# Shaping a nanobody against a murein L,D-transpeptidase

How does a binder fit a surface that is both greasy and charged? This site on a murein L,D-transpeptidase from the Terrabacteria group mixes tryptophans and histidines with loops carrying lysines, glutamates and exposed backbone. A binder has to cover the rings while compensating any polar group it takes away from water.

The target sequence, possibly one domain of the protein: MNSDKTLTQLIDGPIDKDKVKIVISKSKYKLTVFYNRKPVKDYMIVMGGDPVNDKRREGDKRTPEGELKVRDLYPHKSWSKFIWINYPTQASWQKHNQAKADGEISEGDTIGGEIGLHGVPVGNDQLVTDGVNWTTGCVSLTNKDVNEIYDVMKVGTPITITH

The starting nanobody: QVQLVESGGGLVQAGGSLRLSCAASRRFFLALNMAWFRQAPGKEREFVAKIRAVDDRTTYGDSVKGRFTISRDNAEYLVYLQMDSLKPEDTAVYYCAAVLPGSSSRDPELFDYWGQGTQVTVSS

Modelled complex:
Amino acid sequence: MNSDKTLTQLIDGPIDKDKVKIVISKSKYKLTVFYNRKPVKDYMIVMGGDPVNDKRREGDKRTPEGELKVRDLYPHKSWSKFIWINYPTQASWQKHNQAKADGEISEGDTIGGEIGLHGVPVGNDQLVTDGVNWTTGCVSLTNKDVNEIYDVMKVGTPITITH
Amino acid sequence: QVQLVESGGGLVQAGGSLRLSCAASRRFFLALNMAWFRQAPGKEREFVAKIRAVDDRTTYGDSVKGRFTISRDNAEYLVYLQMDSLKPEDTAVYYCAAVLPGSSSRDPELFDYWGQGTQVTVSS
């Protein structure tokens, strides 16, 4: 599933963060790091409590799909690292507003926000390895894995999240 | 799975201070967004304060800004509500509430875990 080799062992030479792209498949519980347009390594992830459907509102427990970017990132005392993504995007708002127009959600529902990638509470890697969708929309990795991907990311790193 | 237990409620004179505590289950404590809500008789639950797990950012209801402070003690798995300059209209049952990451809401329906509540009574 995950390679025993680190990203630096799999990538020749110094890592240029401008060449990094992240692709997340919700249905496969998988995050793939791409470098220079080629897949390098897969990581297991878990997500919000409704792992099937695309996010439409705050509180739906869904992880948003689409073309996103890292908004901010930093070390986190409880979850090892936290990587903010730029949900809601303009595309997120289009989906949210269409869901209201279709009667899928209520007129008073808010779009939400504060979605990111992060680790787990210390000693709780089994949440990820057991496939437990424990967040309300964030993507969660083991603490080892989030530390590894963090080292190749920066503000602006593209992240695609698909079904 | 997450249990929340409030303490520290009681009777206090207007202008006084009181500190509420909320003990939370150790396993998820550091991941929980924690909040205080209150409910006076015949009224809906009102948002009081929230502390965000990701960065400890705090937010407050308009009626308590400047008078109340939410904080957390990660070593003891406690969240506090320091209430200063208390008024009779602060009289209510105060509830500790929690939700896992990915929600920024002040809406009580979006919080998954709740304590039993503790009574605060502010006399004239």

Numbering runs sequentially along each chain, with no antibody scheme. All structures and effects on binding are computed, so they are plausible estimates rather than measurements. Each mutant alters the nanobody and is compared with the working design, the best so far.

## CDR2 and the target's E114

The binder's R52 lies against target W84 and E114, forming a salt bridge with the glutamate. What happens with R52->K?

Result: The mutant ranks lower and has no reliable docked structure. Lysine keeps the charge, so arginine's reach and flat guanidinium group may be what matters.

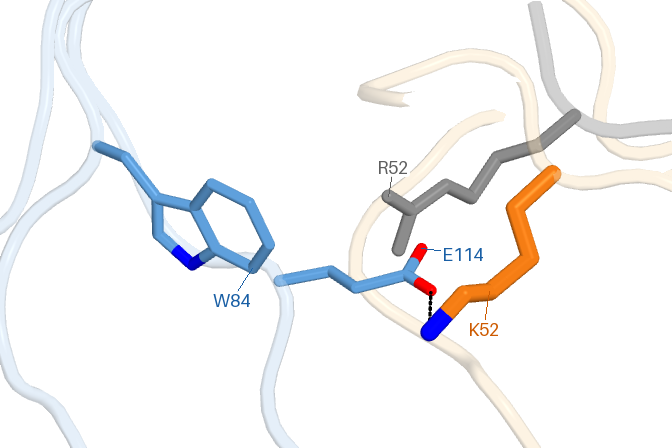
R52->K near target W84 and E114, with the old side chain gray, the new one orange and target residues blue, as in all close-ups. The close-ups each come from a single predicted structure, whose polar contacts are dashed; a bond that most other predictions lack is treated as absent in the text.

## CDR3 along the target's W134 to T136

The binder's P101 rests on target W79 and W134, and its backbone hydrogen-bonds to T136. How does P101->S fare?

Result: It is predicted to be very damaging, and its placement is uncertain. Serine probably supplies neither the ring's nonpolar surface nor its hold on the loop's shape.

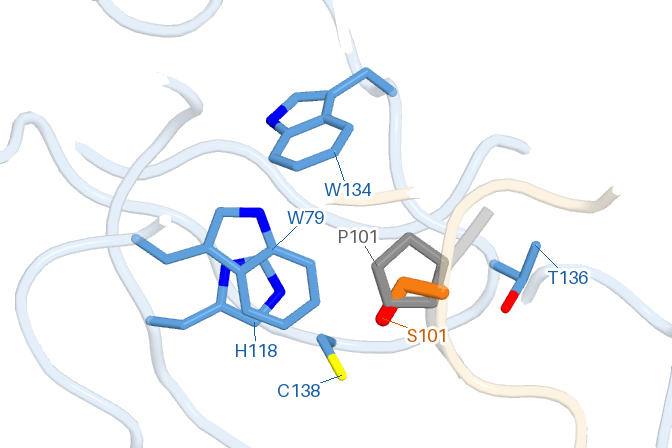
P101->S laid onto the earlier pose, near target W79, H118, W134 and T136.

Next door, G102 makes a backbone hydrogen bond to target T136. What follows from G102->E?

Result: Predicted binding is reduced, and no convincing complex emerges. A side chain may crowd this close approach. The starting nanobody remains the working design.

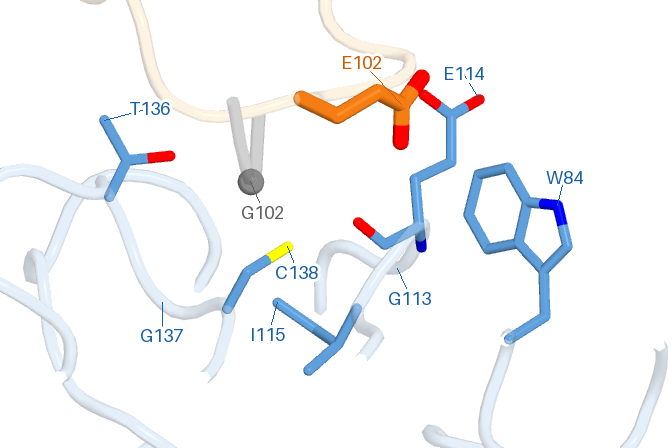
G102->E laid onto the earlier pose, near target E114, T136 and C138.

The binder's L100 contacts target W134, while its backbone hydrogen-bonds to T136. What does L100->G do?

Result: It scores far above the start and becomes the working design. Glycine only grazes target W134, T135 and T136, but other binder residues gain contacts: A31 with target P121, L32 with W134, and P101 with T135. The binder's R27 and L30 let go of target N124 and S78, respectively. Removing the leucine may let CDR1 and CDR3 settle more snugly around W134.

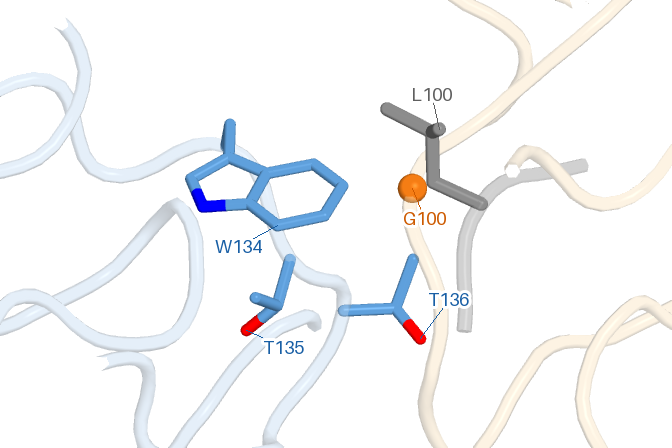
L100->G beside target W134, T135 and T136.

In this new setting, G102 still bonds through its backbone to target T136. How about G102->N?

Result: The mutant ranks much lower, with no dependable binding arrangement. Neutral asparagine loses out just as glutamate does, which points to limited room or a backbone shape that suits glycine.

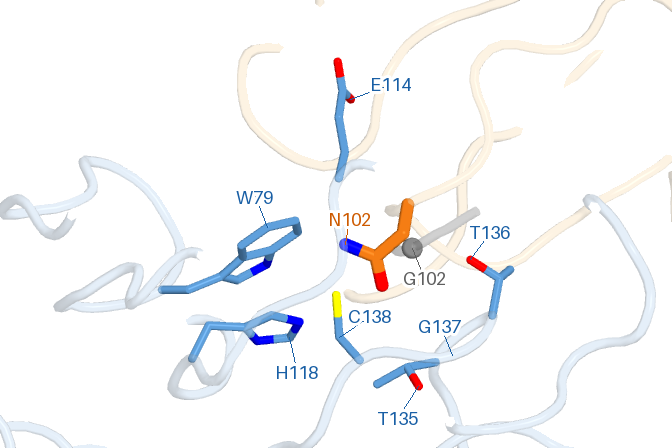
G102->N near target W79, H118, T136 and C138.

P101 now touches target W79, H118, W134 and T135, and keeps its backbone bonds to T136. What is the effect of P101->M?

Result: Methionine is predicted to destabilize the complex greatly, leaving the pose unresolved. Nonpolar character alone seems insufficient without proline's compact, rigid ring.

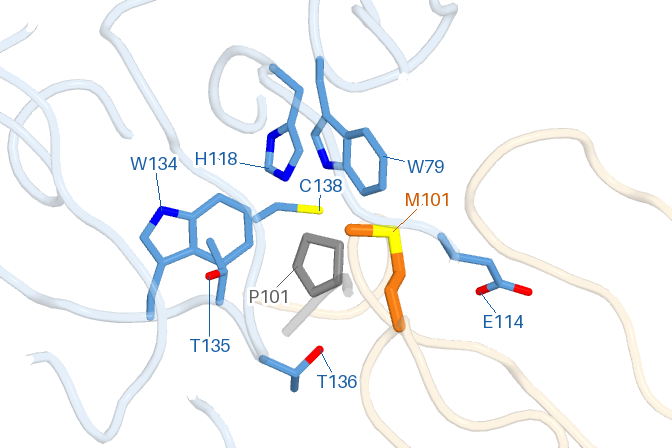
P101->M near target W79, H118, W134 and T136.

## CDR3 and the loop around the target's K61

The binder's D112 forms a salt bridge with target K61. Where does D112->A rank?

Result: It falls far below the working design and cannot be docked with confidence. Alanine has no charge to offer the lysine, which suggests that this ion pair helps anchor the loop.

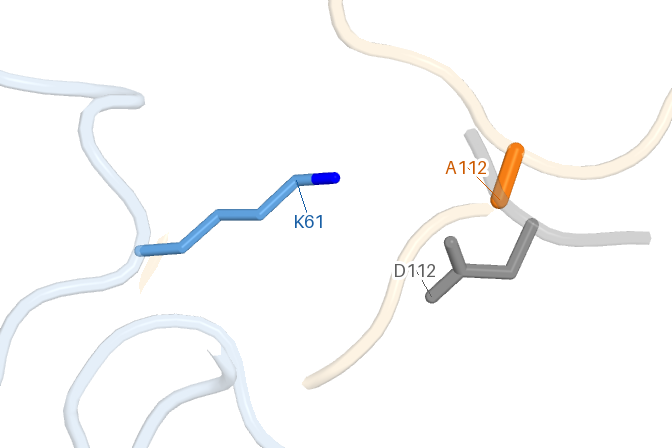
D112->A opposite target K61.

In the working design, S103 engages the target through a backbone hydrogen bond to T136. What comes of S103->A?

Result: Predicted binding is reduced, although the backbone bond survives. The contacts do not explain the drop, but a polar side chain may suit these surroundings better than a methyl group.

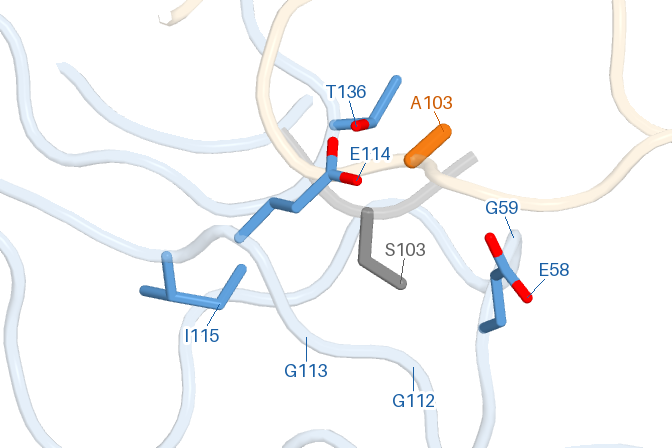
S103->A near target E58, G113, E114 and T136.

The binder's V99 leans on target T136. What would you expect from V99->G?

Result: The replacement is predicted to be severely damaging, and the binder finds no clear position. Valine probably both covers the threonine and steadies the base of CDR3. With G100 adjacent, another glycine may leave the loop too loose.

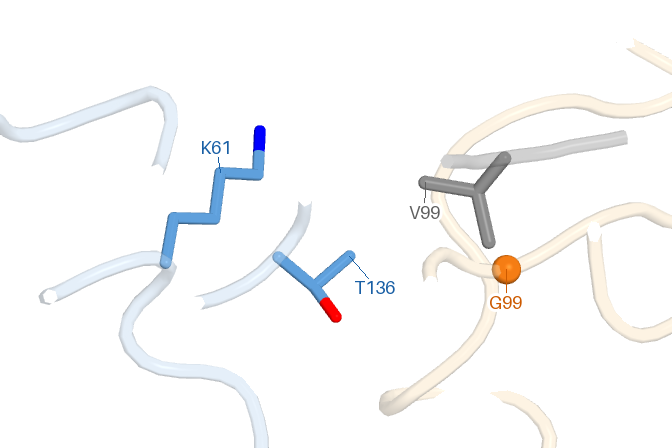
V99->G near target K61 and T136.

The binder's L110 lies against target G59 and K61, with a backbone hydrogen bond to the latter. How does L110->D compare?

Result: It scores far below the working design. Aspartate keeps the G59 contact and forms a salt bridge with target R57, but loses K61. Elsewhere, binder A31 gains target W134 and S103 gains packing against T136, while L32 loses W134 and P101 loses H118. The new ion pair apparently cannot repay the loss of leucine's fit.

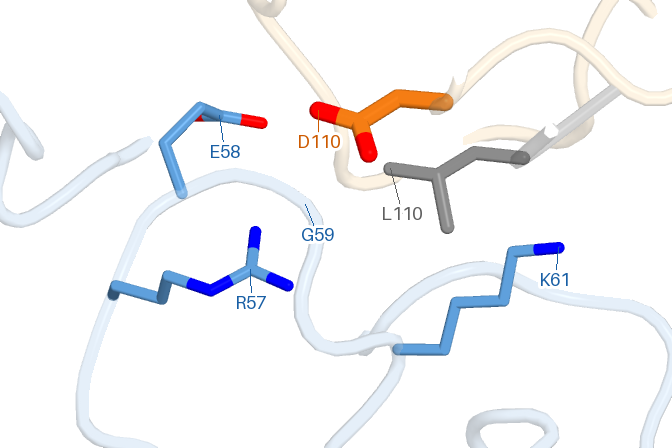
L110->D near target R57, G59 and K61.

Return to D112 and its salt bridge with target K61. What happens with D112->Y?

Result: Predicted binding is sharply reduced, and the docking is unreliable. Large tyrosine and small alanine both lack the negative charge, making that the likeliest shared cause.

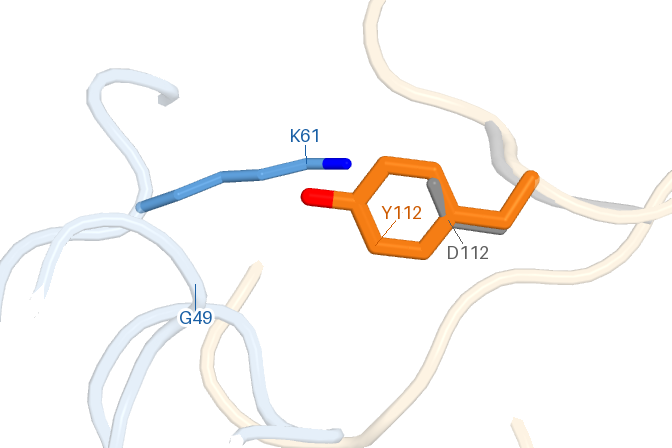
D112->Y laid onto the earlier pose, near target G49 and K61.

## CDR1 and CDR3 across the aromatic patch and its rim

In CDR1, F28 nestles against target N124, L127 and W134. What does F28->Q bring?

Result: The mutant ranks much lower and yields no trustworthy pose. A flexible, polar amide is probably a poor substitute for an aromatic ring against leucine and tryptophan.

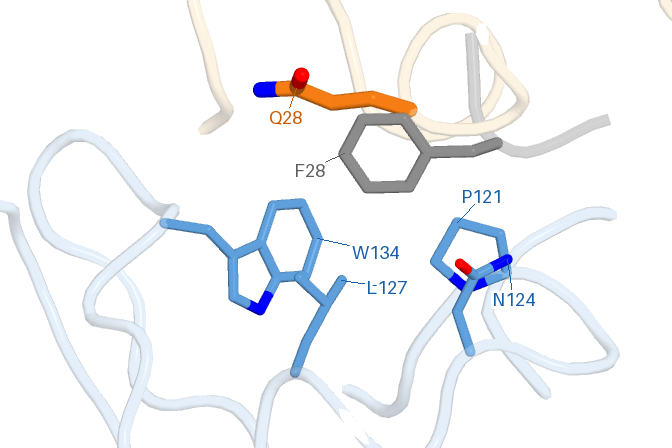
F28->Q near target P121, N124, L127 and W134.

On the rim, L110 touches target G59 and K61 and hydrogen-bonds to K61 through its backbone. What about L110->F?

Result: Phenylalanine scores below leucine, though the drop is smaller than with aspartate. It keeps G59 but also loses K61. The position seems to prefer a nonpolar side chain, particularly one with leucine's shape.

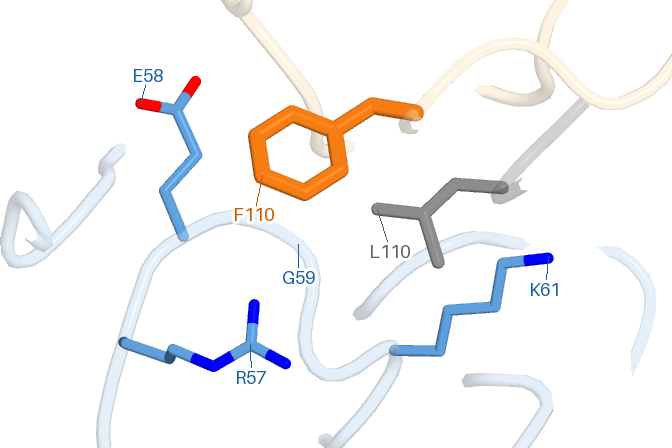
L110->F near target R57, G59 and K61.

P101 sits among target W79, H118, W134 and T135, its backbone bonded to T136. How does P101->V turn out?

Result: It is predicted to destabilize the complex strongly, with no well-defined docking. Valine is close to proline in size, so this result, together with serine and methionine, implicates the ring and its constraint on the backbone.

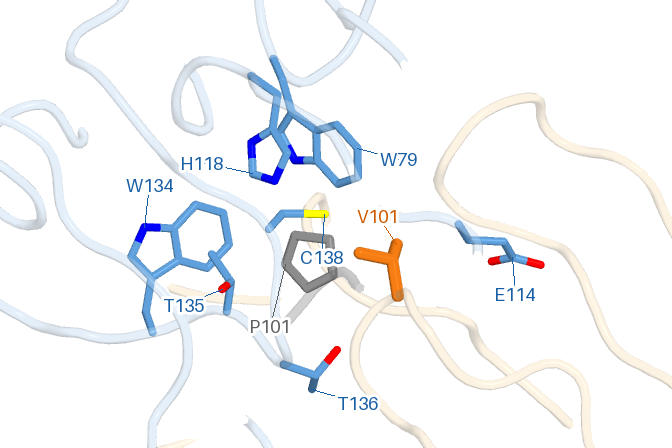
P101->V near target W79, H118, W134 and T136.

## CDR3 between the target's T136 and its charged loops

The binder's G100 makes only glancing contact with target W134, T135 and T136. What follows from G100->D?

Result: The mutant ranks far lower, and the pose shifts. Aspartate forms a salt bridge with target K61, touches G59 and T136, and hydrogen-bonds to the G59 backbone. Binder D55 picks up target Y74, and binder N74 picks up S78. However, binder A31, L32 and A53 lose target P121, W134 and W79, respectively. As with leucine, a side chain here seems to hinder seating on the aromatic patch, so the working design keeps G100.

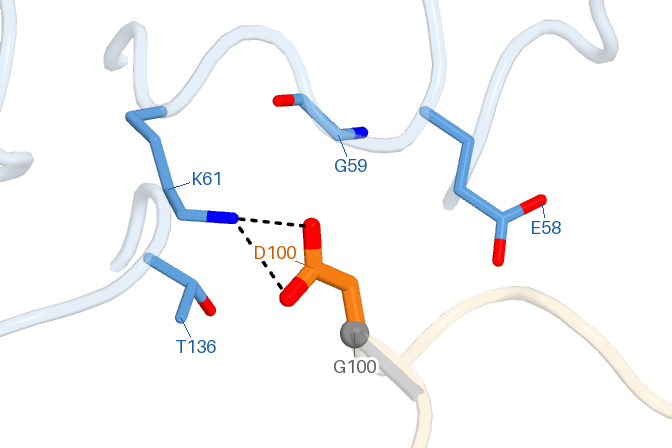
G100->D with the old binder laid onto the new pose, near target G59, K61 and T136.

S103 still holds target T136 through a backbone hydrogen bond. What does S103->D do?

Result: Predicted binding is greatly improved, and this mutant becomes the working design. Aspartate keeps the T136 bond, forms a salt bridge with target K55 and fits against target E58, G112, G113 and E114. It also hydrogen-bonds to the backbones of target G59 and G113. Despite the nearby glutamates, the lysine and backbone NH groups appear to make a good home for a carboxylate.

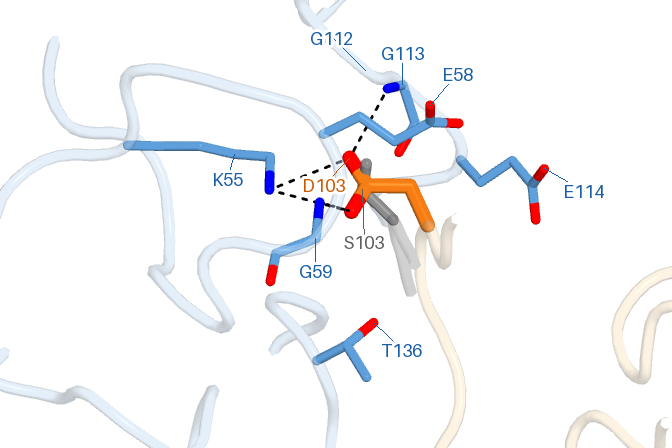
S103->D among target K55, E58, G59, G113 and E114.

D103 thus pairs with target K55 and bonds to the backbones of G59 and G113, with E58 and E114 alongside. What happens when D103->K reverses the charge?

Result: Lysine ranks lower. It lies along target G112, G113 and E114 and makes a backbone-to-backbone bond with G113, but gives up K55, G59 and T136 without forming a salt bridge to either glutamate. In CDR2, A53 gains a bond to target H76, and V54 gains Y74 and E114. In CDR3, V99 and G102 lose target T136, and L110 loses G59. This niche seems to suit a short anion better than a long cation.

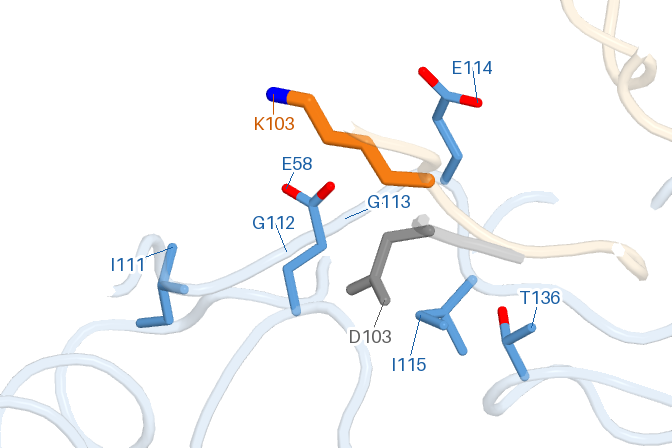
D103->K near target E58, G112, G113, E114 and T136.

## The whole interface

The best design overall carries L100->G + S103->D. It ranks far above the start, and its interface is predicted with confidence.

Its sequence: QVQLVESGGGLVQAGGSLRLSCAASRRFFLALNMAWFRQAPGKEREFVAKIRAVDDRTTYGDSVKGRFTISRDNAEYLVYLQMDSLKPEDTAVYYCAAVGPGDSSRDPELFDYWGQGTQVTVSS

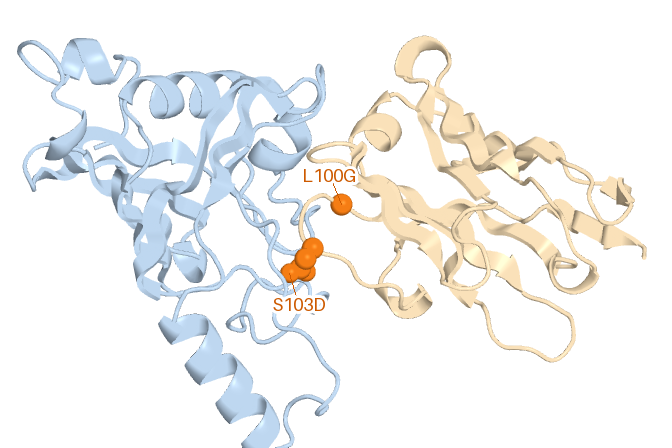
The final complex, with the target pale blue, the binder pale orange and the side chains changed by L100->G + S103->D as orange spheres.

What does this target want from a binder? At the centre, the predictions favor a CDR3 that runs closely along target W134 to T136: valine at 99 for packing, glycine at 100 and 102 for room, and proline at 101 against target W79, H118 and W134. Backbone hydrogen bonds from binder positions 101 to 103 fasten this stretch to T136.

Around it, they favor aromatic F28 against target L127 and W134, and aliphatic L110 against the loop at G59. They also favor precisely placed charges, with binder D103 facing target K55, D112 facing K61, and R52 facing E114. Binder A31, L32, A53 and V54 add cover over the aromatic patch, and D56 pairs with target K77, but these positions are untested.

The predictions argue against side chains at 100 or 102, replacing P101, stripping V99, making 28 or 110 polar, and removing the negative charge at 103 or 112. Even the conservative replacements R52->K and L110->F rank lower. A new salt bridge is predicted to pay off where it adds to the existing fit, as at 103, but not where it comes at the cost of that fit, as at 100 and 110.